# Editing a minibinder against a STAS/SEC14 domain-containing protein

The starting design is a 65-residue minibinder that rests its second and third helices against a helical surface of its target, a STAS/SEC14 domain-containing protein from *Plesiocystis pacifica*. All structures and binding outcomes here are computed, not measured in a laboratory.

Target sequence: MKHSMQWHDDLLVVAVEGLVKPEEARSLGLQMIEMLSDVRPRLVLLDYTRMTVALSLETRRATREVAEGLTWDRAAIYGITNINRMVLRVLVTLLGMANNTQFFATEAEARAWLQAHHA

Starting binder: NLDFDFSNFKSSNFEEFAKKVRKKVPPSKSKALDLIVDYARKQMKDGKSDEEIKQQAKLLYDLLL

In silico complex, binder last:
């Protein structure tokens, strides 16, 4: 799996590359749940800048399923535009996480927001 | 029972169409539907074709299933 997930100090940095298969979305989500389980605050940075293929219906459903078990204090998402960004906004809203999840054009904006609003 | 036929969608019947869609969606998903309806409304204001709006709205609606 070419996607990555690493701690950078107290920030969980997740990067998506190319195409995200349904099983990869599930694995990423389960890994996030595990890595965030004993952490406060739960701060996440999601990098979609290298995603080159639209999220398939099956991947979107897998993301929704695993995301039902996710919680975070703040998540910043960047590098995703147009319909794919709306897919994620709808998912985040459906799961009740819209108030603590925000979308940005750039990494710099996303990091600044996380620094300003985390508690 | 969130299946819905988007084949009859047109900008001219948007508000009537949105009412029919909302009847199918349970209250727990109402906020997510609001985003889809608002997105479709913005695309109409931006002059997008009925086919483009229909396809994108259906794509987003499928998430509610």
């Amino acid at each position: 799996m070419k996607h990555s997930m690493q701690w950078h100090d107290d920030l969980l940095v997740v990067a998506v590359e190319g195409l995200v298969k349904p099983e990869e979305a599930r694995s990423l989500g389960l890994q996030m749940i595990e890595m965030l389980s004993d952490v406060r605050p739960r701060l996440v940075l999601l990098d979609y800048t290298r995603m080159t293929v639209a999220l398939s219906l099956e991947t979107r459903r897998a993301t929704r399923e695993v995301a039902e078990g996710l919680t975070w204090d703040r998540a910043a998402i960047y590098g995703i535009t147009n319909i794919n960004r709306m897919v994620l906004r709808v998912l985040v809203t459906l799961l009740g996480m819209a108030n603590n999840t925000q979308f940005f054009a750039t990494e710099a904006e996303a990091r600044a927001w996380l620094q300003a609003h985390h508690a | 029972n969130l299946d819905f036929d988007f084949s009859n969608f047109k900008s001219s019947n948007f508000e009537e169409f949105a009412k029919k869609v909302r009847k199918k969606v349970p209250p727990s998903k109402s906020k997510a539907l609001d985003l889809i309806v608002d997105y479709a409304r913005k695309q109409m204001k931006d002059g997008k074709s009925d086919e483009e709006i229909k396809q994108q709205a259906k794509l987003l609606y499928d998430l509610l299933l």

The target offers a hydrophobic patch (I83, M86, V87, V90, L91 and L94) bordered by arginines. From the binder's second helix, A32 touches target L94, L35 lies against R89, V90 and T93, and Y39 covers I83 and M86. From its third helix, Q56, L59 and L60 gather around target I83, while L63 and L64 reach toward V90 and L94, respectively.

Every edit is in the binder. Each variant is built on and compared with the parent, the best design up to that point.

## Y39M + Q56Y

True or false: Y39M + Q56Y is predicted to outperform the parent. False, it should bind far more weakly.

In the parent, both positions touch target I83, and Y39 also meets M86. The edits remove an aromatic ring from one helix and add one to the other. Crowding near I83 is possible, but the variant has no reliable pose, and neither edit can be blamed individually.

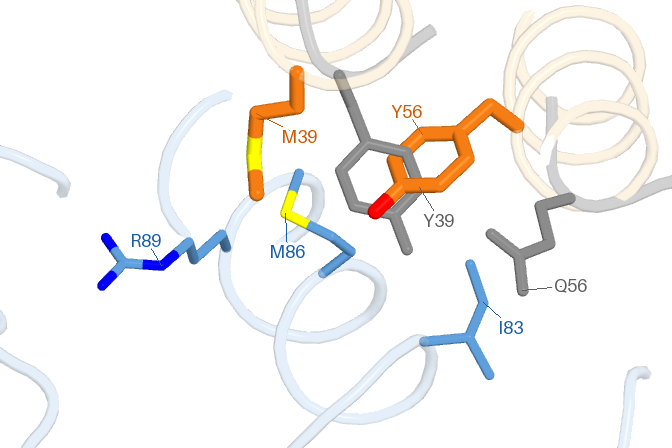
Y39M + Q56Y near target I83, M86 and R89, with old side chains in gray, new ones in orange and target residues in blue. These views use one predicted model apiece and draw its polar contacts as dashes; the text counts only contacts that most of the models share.

## L35V

How would you describe the predicted impact of L35V on binding? Strongly negative, most likely.

Binder L35 lies against target R89, V90 and T93. Valine is also hydrophobic, but it is shorter and branches closer to the backbone. It may fit poorly in this parent, although the model cannot place the variant confidently enough to show why.

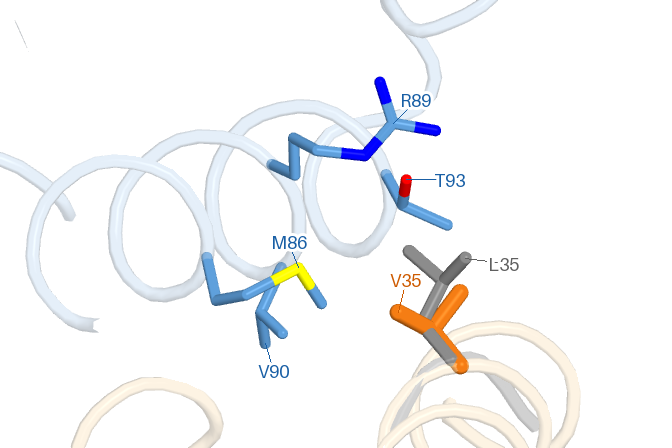
L35V laid onto the parent's pose, beside target M86, R89, V90 and T93.

## L63M

Could L63M boost binding to the target? No, it is predicted to reduce it.

Methionine keeps the leucine's contacts with target R60, V87, V90 and L91, along with the backbone hydrogen bond to R64. Binder L65 even adds a backbone hydrogen bond to that arginine. The contacts do not explain the loss, though a more flexible side chain may cost more to hold in place.

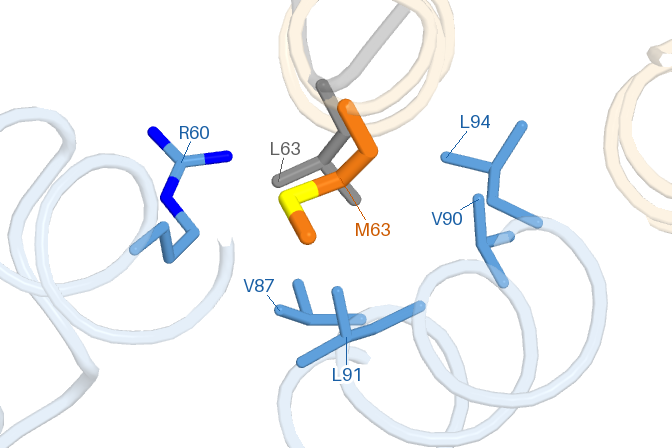
L63M among target R60, V87, V90, L91 and L94.

## Y39T

Does Y39T make this a weaker binder in the model? No, a stronger one.

The tyrosine covers target I83 and M86, whereas the small threonine only grazes M86. Elsewhere, binder D62 gains a salt bridge with target R61. One reading is that removing the ring lets the binder settle into a position that favors this charge pair. The variant becomes the parent.

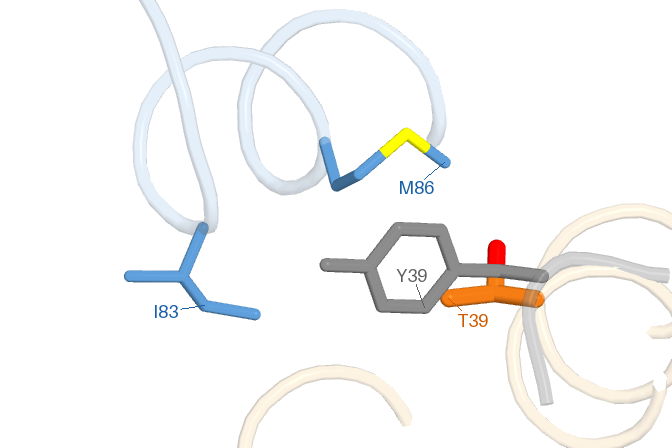
Y39T beside target I83 and M86.

## L35V + L63T

Is the interaction likely to be reinforced by L35V + L63T? No, it is predicted to be severely undermined.

Binder position 35 keeps target V90 and T93 but trades R89 for L94. At position 63, threonine hydrogen-bonds to target R60 and gives up the leucine's packing against V87 and V90. Binder Q56 and L60 also lose target I83. New contacts, including a hydrogen bond from binder K31 to the backbone of target L94, apparently cannot offset the thinner hydrophobic packing.

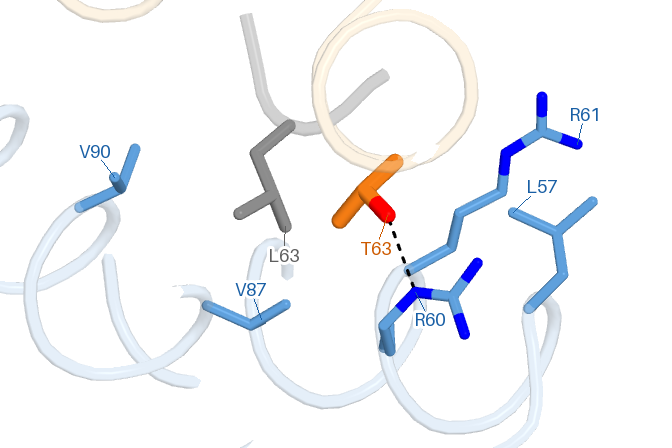
L63T, from the L35V + L63T variant, with target L57, R60, R61, V87 and V90.

## L35K

True or false: L35K is expected to bind better than the parent. False, it should do far worse.

Lysine puts a positive charge where the leucine touches target R89, V90 and T93. Repulsion from the arginine and burial of a charge against the valine are plausible costs, but no dependable pose emerges to confirm either.

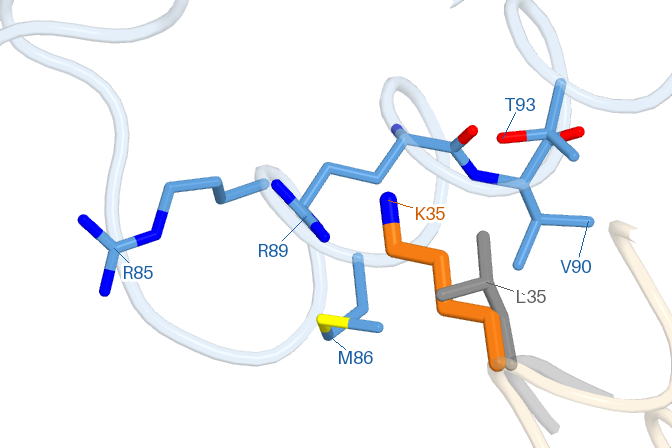
L35K overlaid on the parent's pose, near target R85, M86, R89, V90 and T93.

## L35V + Q56N

What impact is L35V + Q56N predicted to have on binding? A positive one, most likely.

Both side chains become shorter yet keep their partners: V35 stays against target R89, V90 and T93, and N56 against I83. Binder L60 now reaches target V90 as well, suggesting a snugger fit.

L35V fares badly in the earlier variants, so its effect seems to depend on its surroundings, here T39, N56 and an intact L63. Q56N is not tested alone, so the gain belongs to the pair. Both edits join Y39T in the new parent.

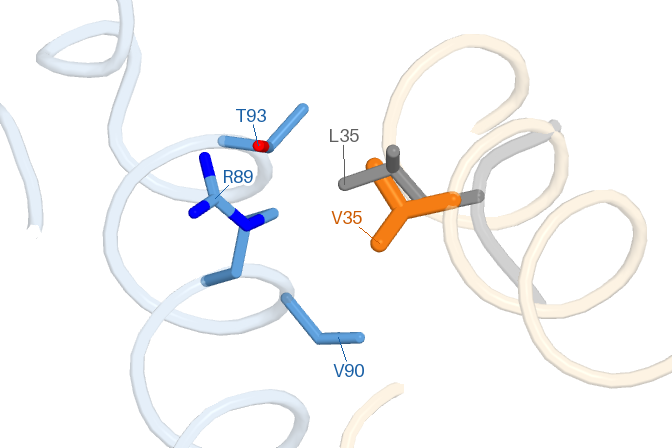
L35V, from the L35V + Q56N variant, against target R89, V90 and T93.

## N1S + L64F

Could N1S + L64F strengthen binding? No, the prediction is weaker binding.

Binder position 1 has no lasting target contact with either residue. At position 64, leucine only brushes target R64, V90 and L94, while phenylalanine packs against them and L91.

Other contacts rearrange. Binder V35 moves from target R89 to L94, K29 loses L94, I36 loses V90, and N56 picks up M86. The ring may win its contacts at the expense of the second helix.

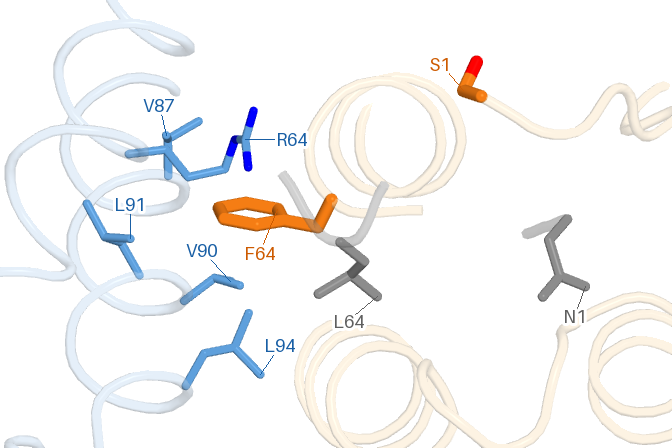
N1S + L64F, with target R64, V87, V90, L91 and L94.

## L59Y

Is L59Y predicted to weaken the binder's hold? Yes, it is.

Tyrosine retains the leucine's contacts with target R60 and I83, adds V87 and hydrogen-bonds to the backbone of target L55. Binder D62 also gains a salt bridge with target R60. These additions leave the decline unexplained, a reminder that a richer set of contacts need not mean a better design.

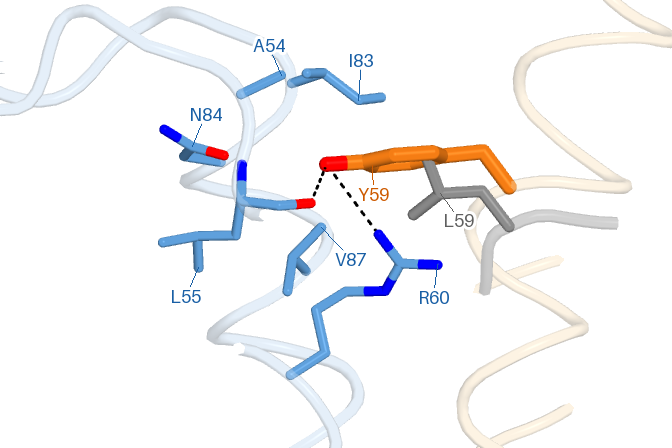
L59Y among target A54, L55, R60, I83, N84 and V87.

## L63T + L64F

Is L63T + L64F likely to reinforce the interaction? No, predicted binding stays about the same.

T63 hydrogen-bonds to target R60 but leaves V87, V90 and L91. F64 covers those same hydrophobic residues, along with target R64 and L94, so the ring may fill the space that the leucine vacates. The second helix again loses contacts through K29, V35 and I36. With no clear gain, the parent stays.

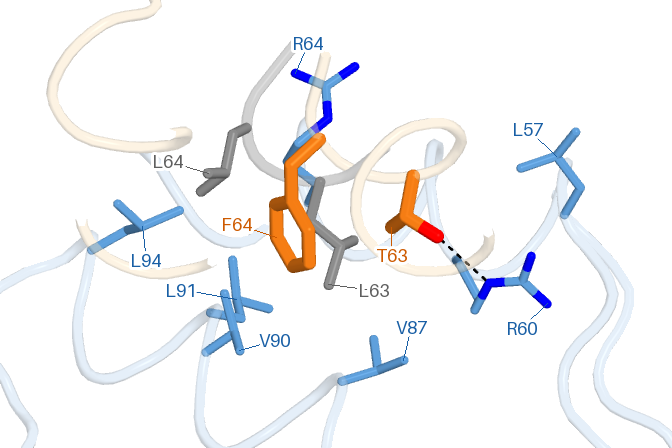
L63T + L64F with target L57, R60, R64, V87, V90, L91 and L94.

## N1S + L63T

True or false: N1S + L63T would outperform the parent in the model. False, it would underperform.

S1 forms no stable contact with the target. T63 again exchanges packing on target V87, V90 and L91 for a hydrogen bond to R60, this time without a neighboring phenylalanine to cover the patch. That exchange is a plausible cause of the loss.

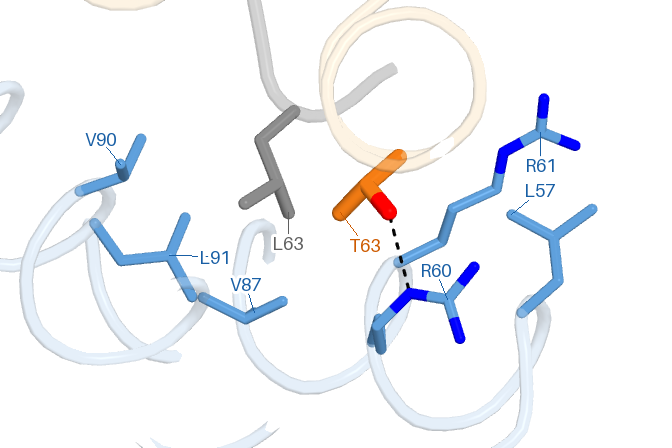
L63T, from the N1S + L63T variant, near target L57, R60, R61, V87, V90 and L91.

## Q55E + L64F

How would you describe the expected effect of Q55E + L64F on binding? Negative, most likely.

Binder position 55 has no persistent target contact before or after, so its new negative charge finds no steady partner there. F64 spreads over target R64, V87, V90, L91 and L94, but the pose shifts, and the same second-helix contacts are lost. With L63 still present, the ring may be too bulky.

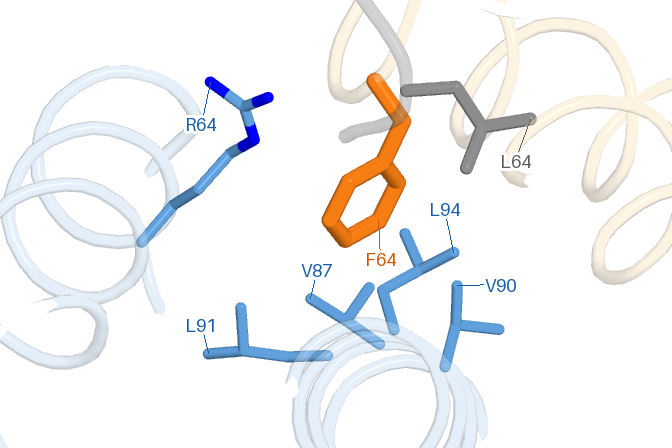
L64F, from the Q55E + L64F variant, against target R64, V87, V90, L91 and L94.

## V21L + L64F

Could V21L + L64F improve binding? No, it likely reduces it, according to the model.

Position 21, in the binder's first helix, makes no regular target contact as either residue. F64 packs against target R64, V90, L91 and L94, while binder K29, V35 and I36 again lose partners. Similar declines with different companion edits cast suspicion on F64 beside L63, although L64F is never tested alone.

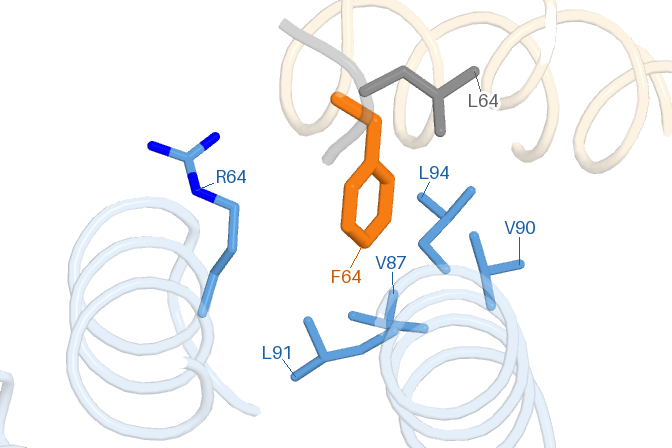
L64F, from the V21L + L64F variant, beside target R64, V87, V90, L91 and L94.

## L63T

Does L63T make this a weaker binder? Yes, it is predicted to be weaker.

This variant isolates the threonine. It keeps the backbone hydrogen bond to target R64 and adds a hydrogen bond to R60, but loses V87, V90 and L91. The second helix rearranges too, so that change does not require F64. A polar contact at the rim seems a poor replacement for leucine on the hydrophobic patch.

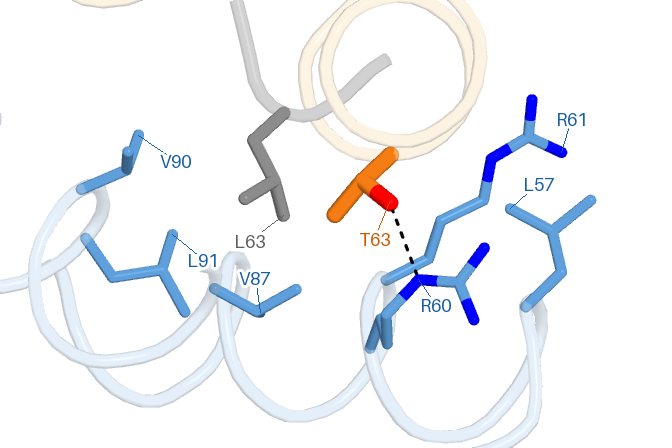
L63T with target L57, R60, R61, V87, V90 and L91.

## L63T + L65F

Is the interaction expected to be reinforced by L63T + L65F? No, it is likely undermined.

T63 makes the same trade as before. The binder's terminal L65 only skims target R64, and phenylalanine there finds no steady contact at all. Unlike F64, this ring does not cover the vacated patch, which may be why it fails to compensate.

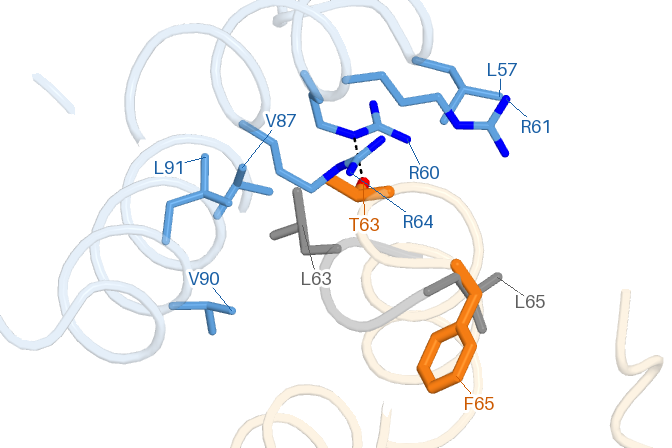
L63T + L65F near target L57, R60, R61, R64, V87, V90 and L91.

## Q43L + N56E

True or false: Q43L + N56E is predicted to bind better than the parent. False, it should fall far behind.

In the parent, binder Q43 has no sustained target contact, while N56 rests on target I83. Glutamate could be costly against that hydrophobic side chain, and leucine at 43 could affect the binder's own fold. The pose is too uncertain to distinguish these possibilities.

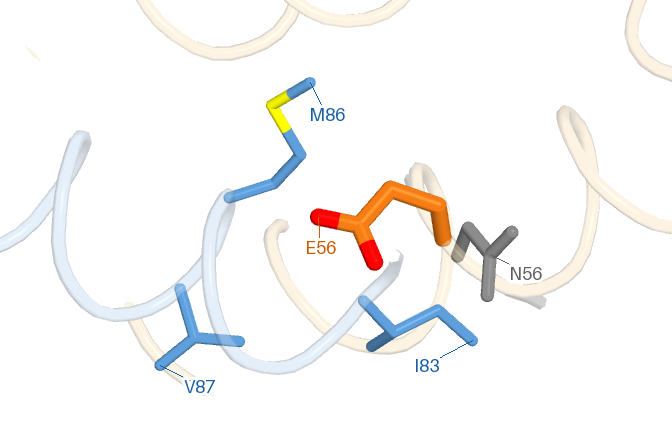
N56E, from the Q43L + N56E variant, near target I83, M86 and V87.

## The final design: L35V + Y39T + Q56N

The best design overall carries L35V + Y39T + Q56N. It has a confidently modelled interface and is predicted to bind far better than the starting design.

Final binder: NLDFDFSNFKSSNFEEFAKKVRKKVPPSKSKALDVIVDTARKQMKDGKSDEEIKQNAKLLYDLLL

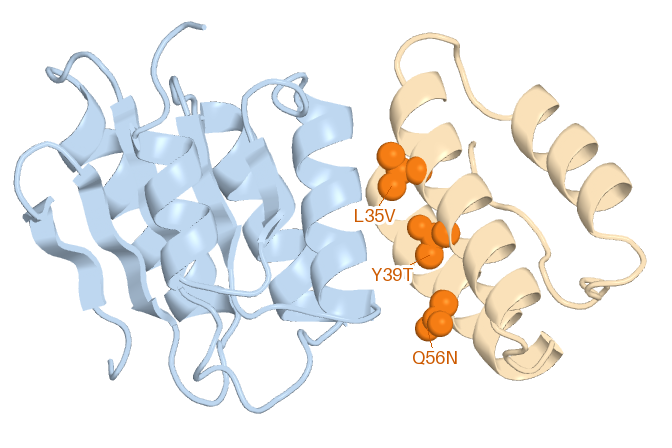
The final complex, with the target in pale blue, the binder in pale orange and side chains that differ from the start as orange spheres.

## What this target wants from a binder

The predictions favor aliphatic side chains on the target's hydrophobic patch. Binder L60 spans target I83, M86, V87 and V90, and L63 covers V87, V90 and L91 while its backbone hydrogen-bonds to R64. Leucine is also preferred at binder position 59, against target R60 and I83. Binder A32 and I36 extend the packing over target L94 and V90.

Around this core, the predictions favor compact residues: threonine at binder position 39 beside target M86 and, in that setting, valine at 35 together with asparagine at 56. At the rim, binder D62 supplies a negative partner for target R61.

The predictions argue against lysine at 35, tyrosine at 59, and methionine or threonine at 63, though threonine breaks even when paired with F64. Variants with F64 beside L63, or with tyrosine or glutamate at 56, also fare worse, but always with another edit present. Overall, the predictions favor keeping the central leucines and trimming the side chains around them over adding bulk to gain contacts.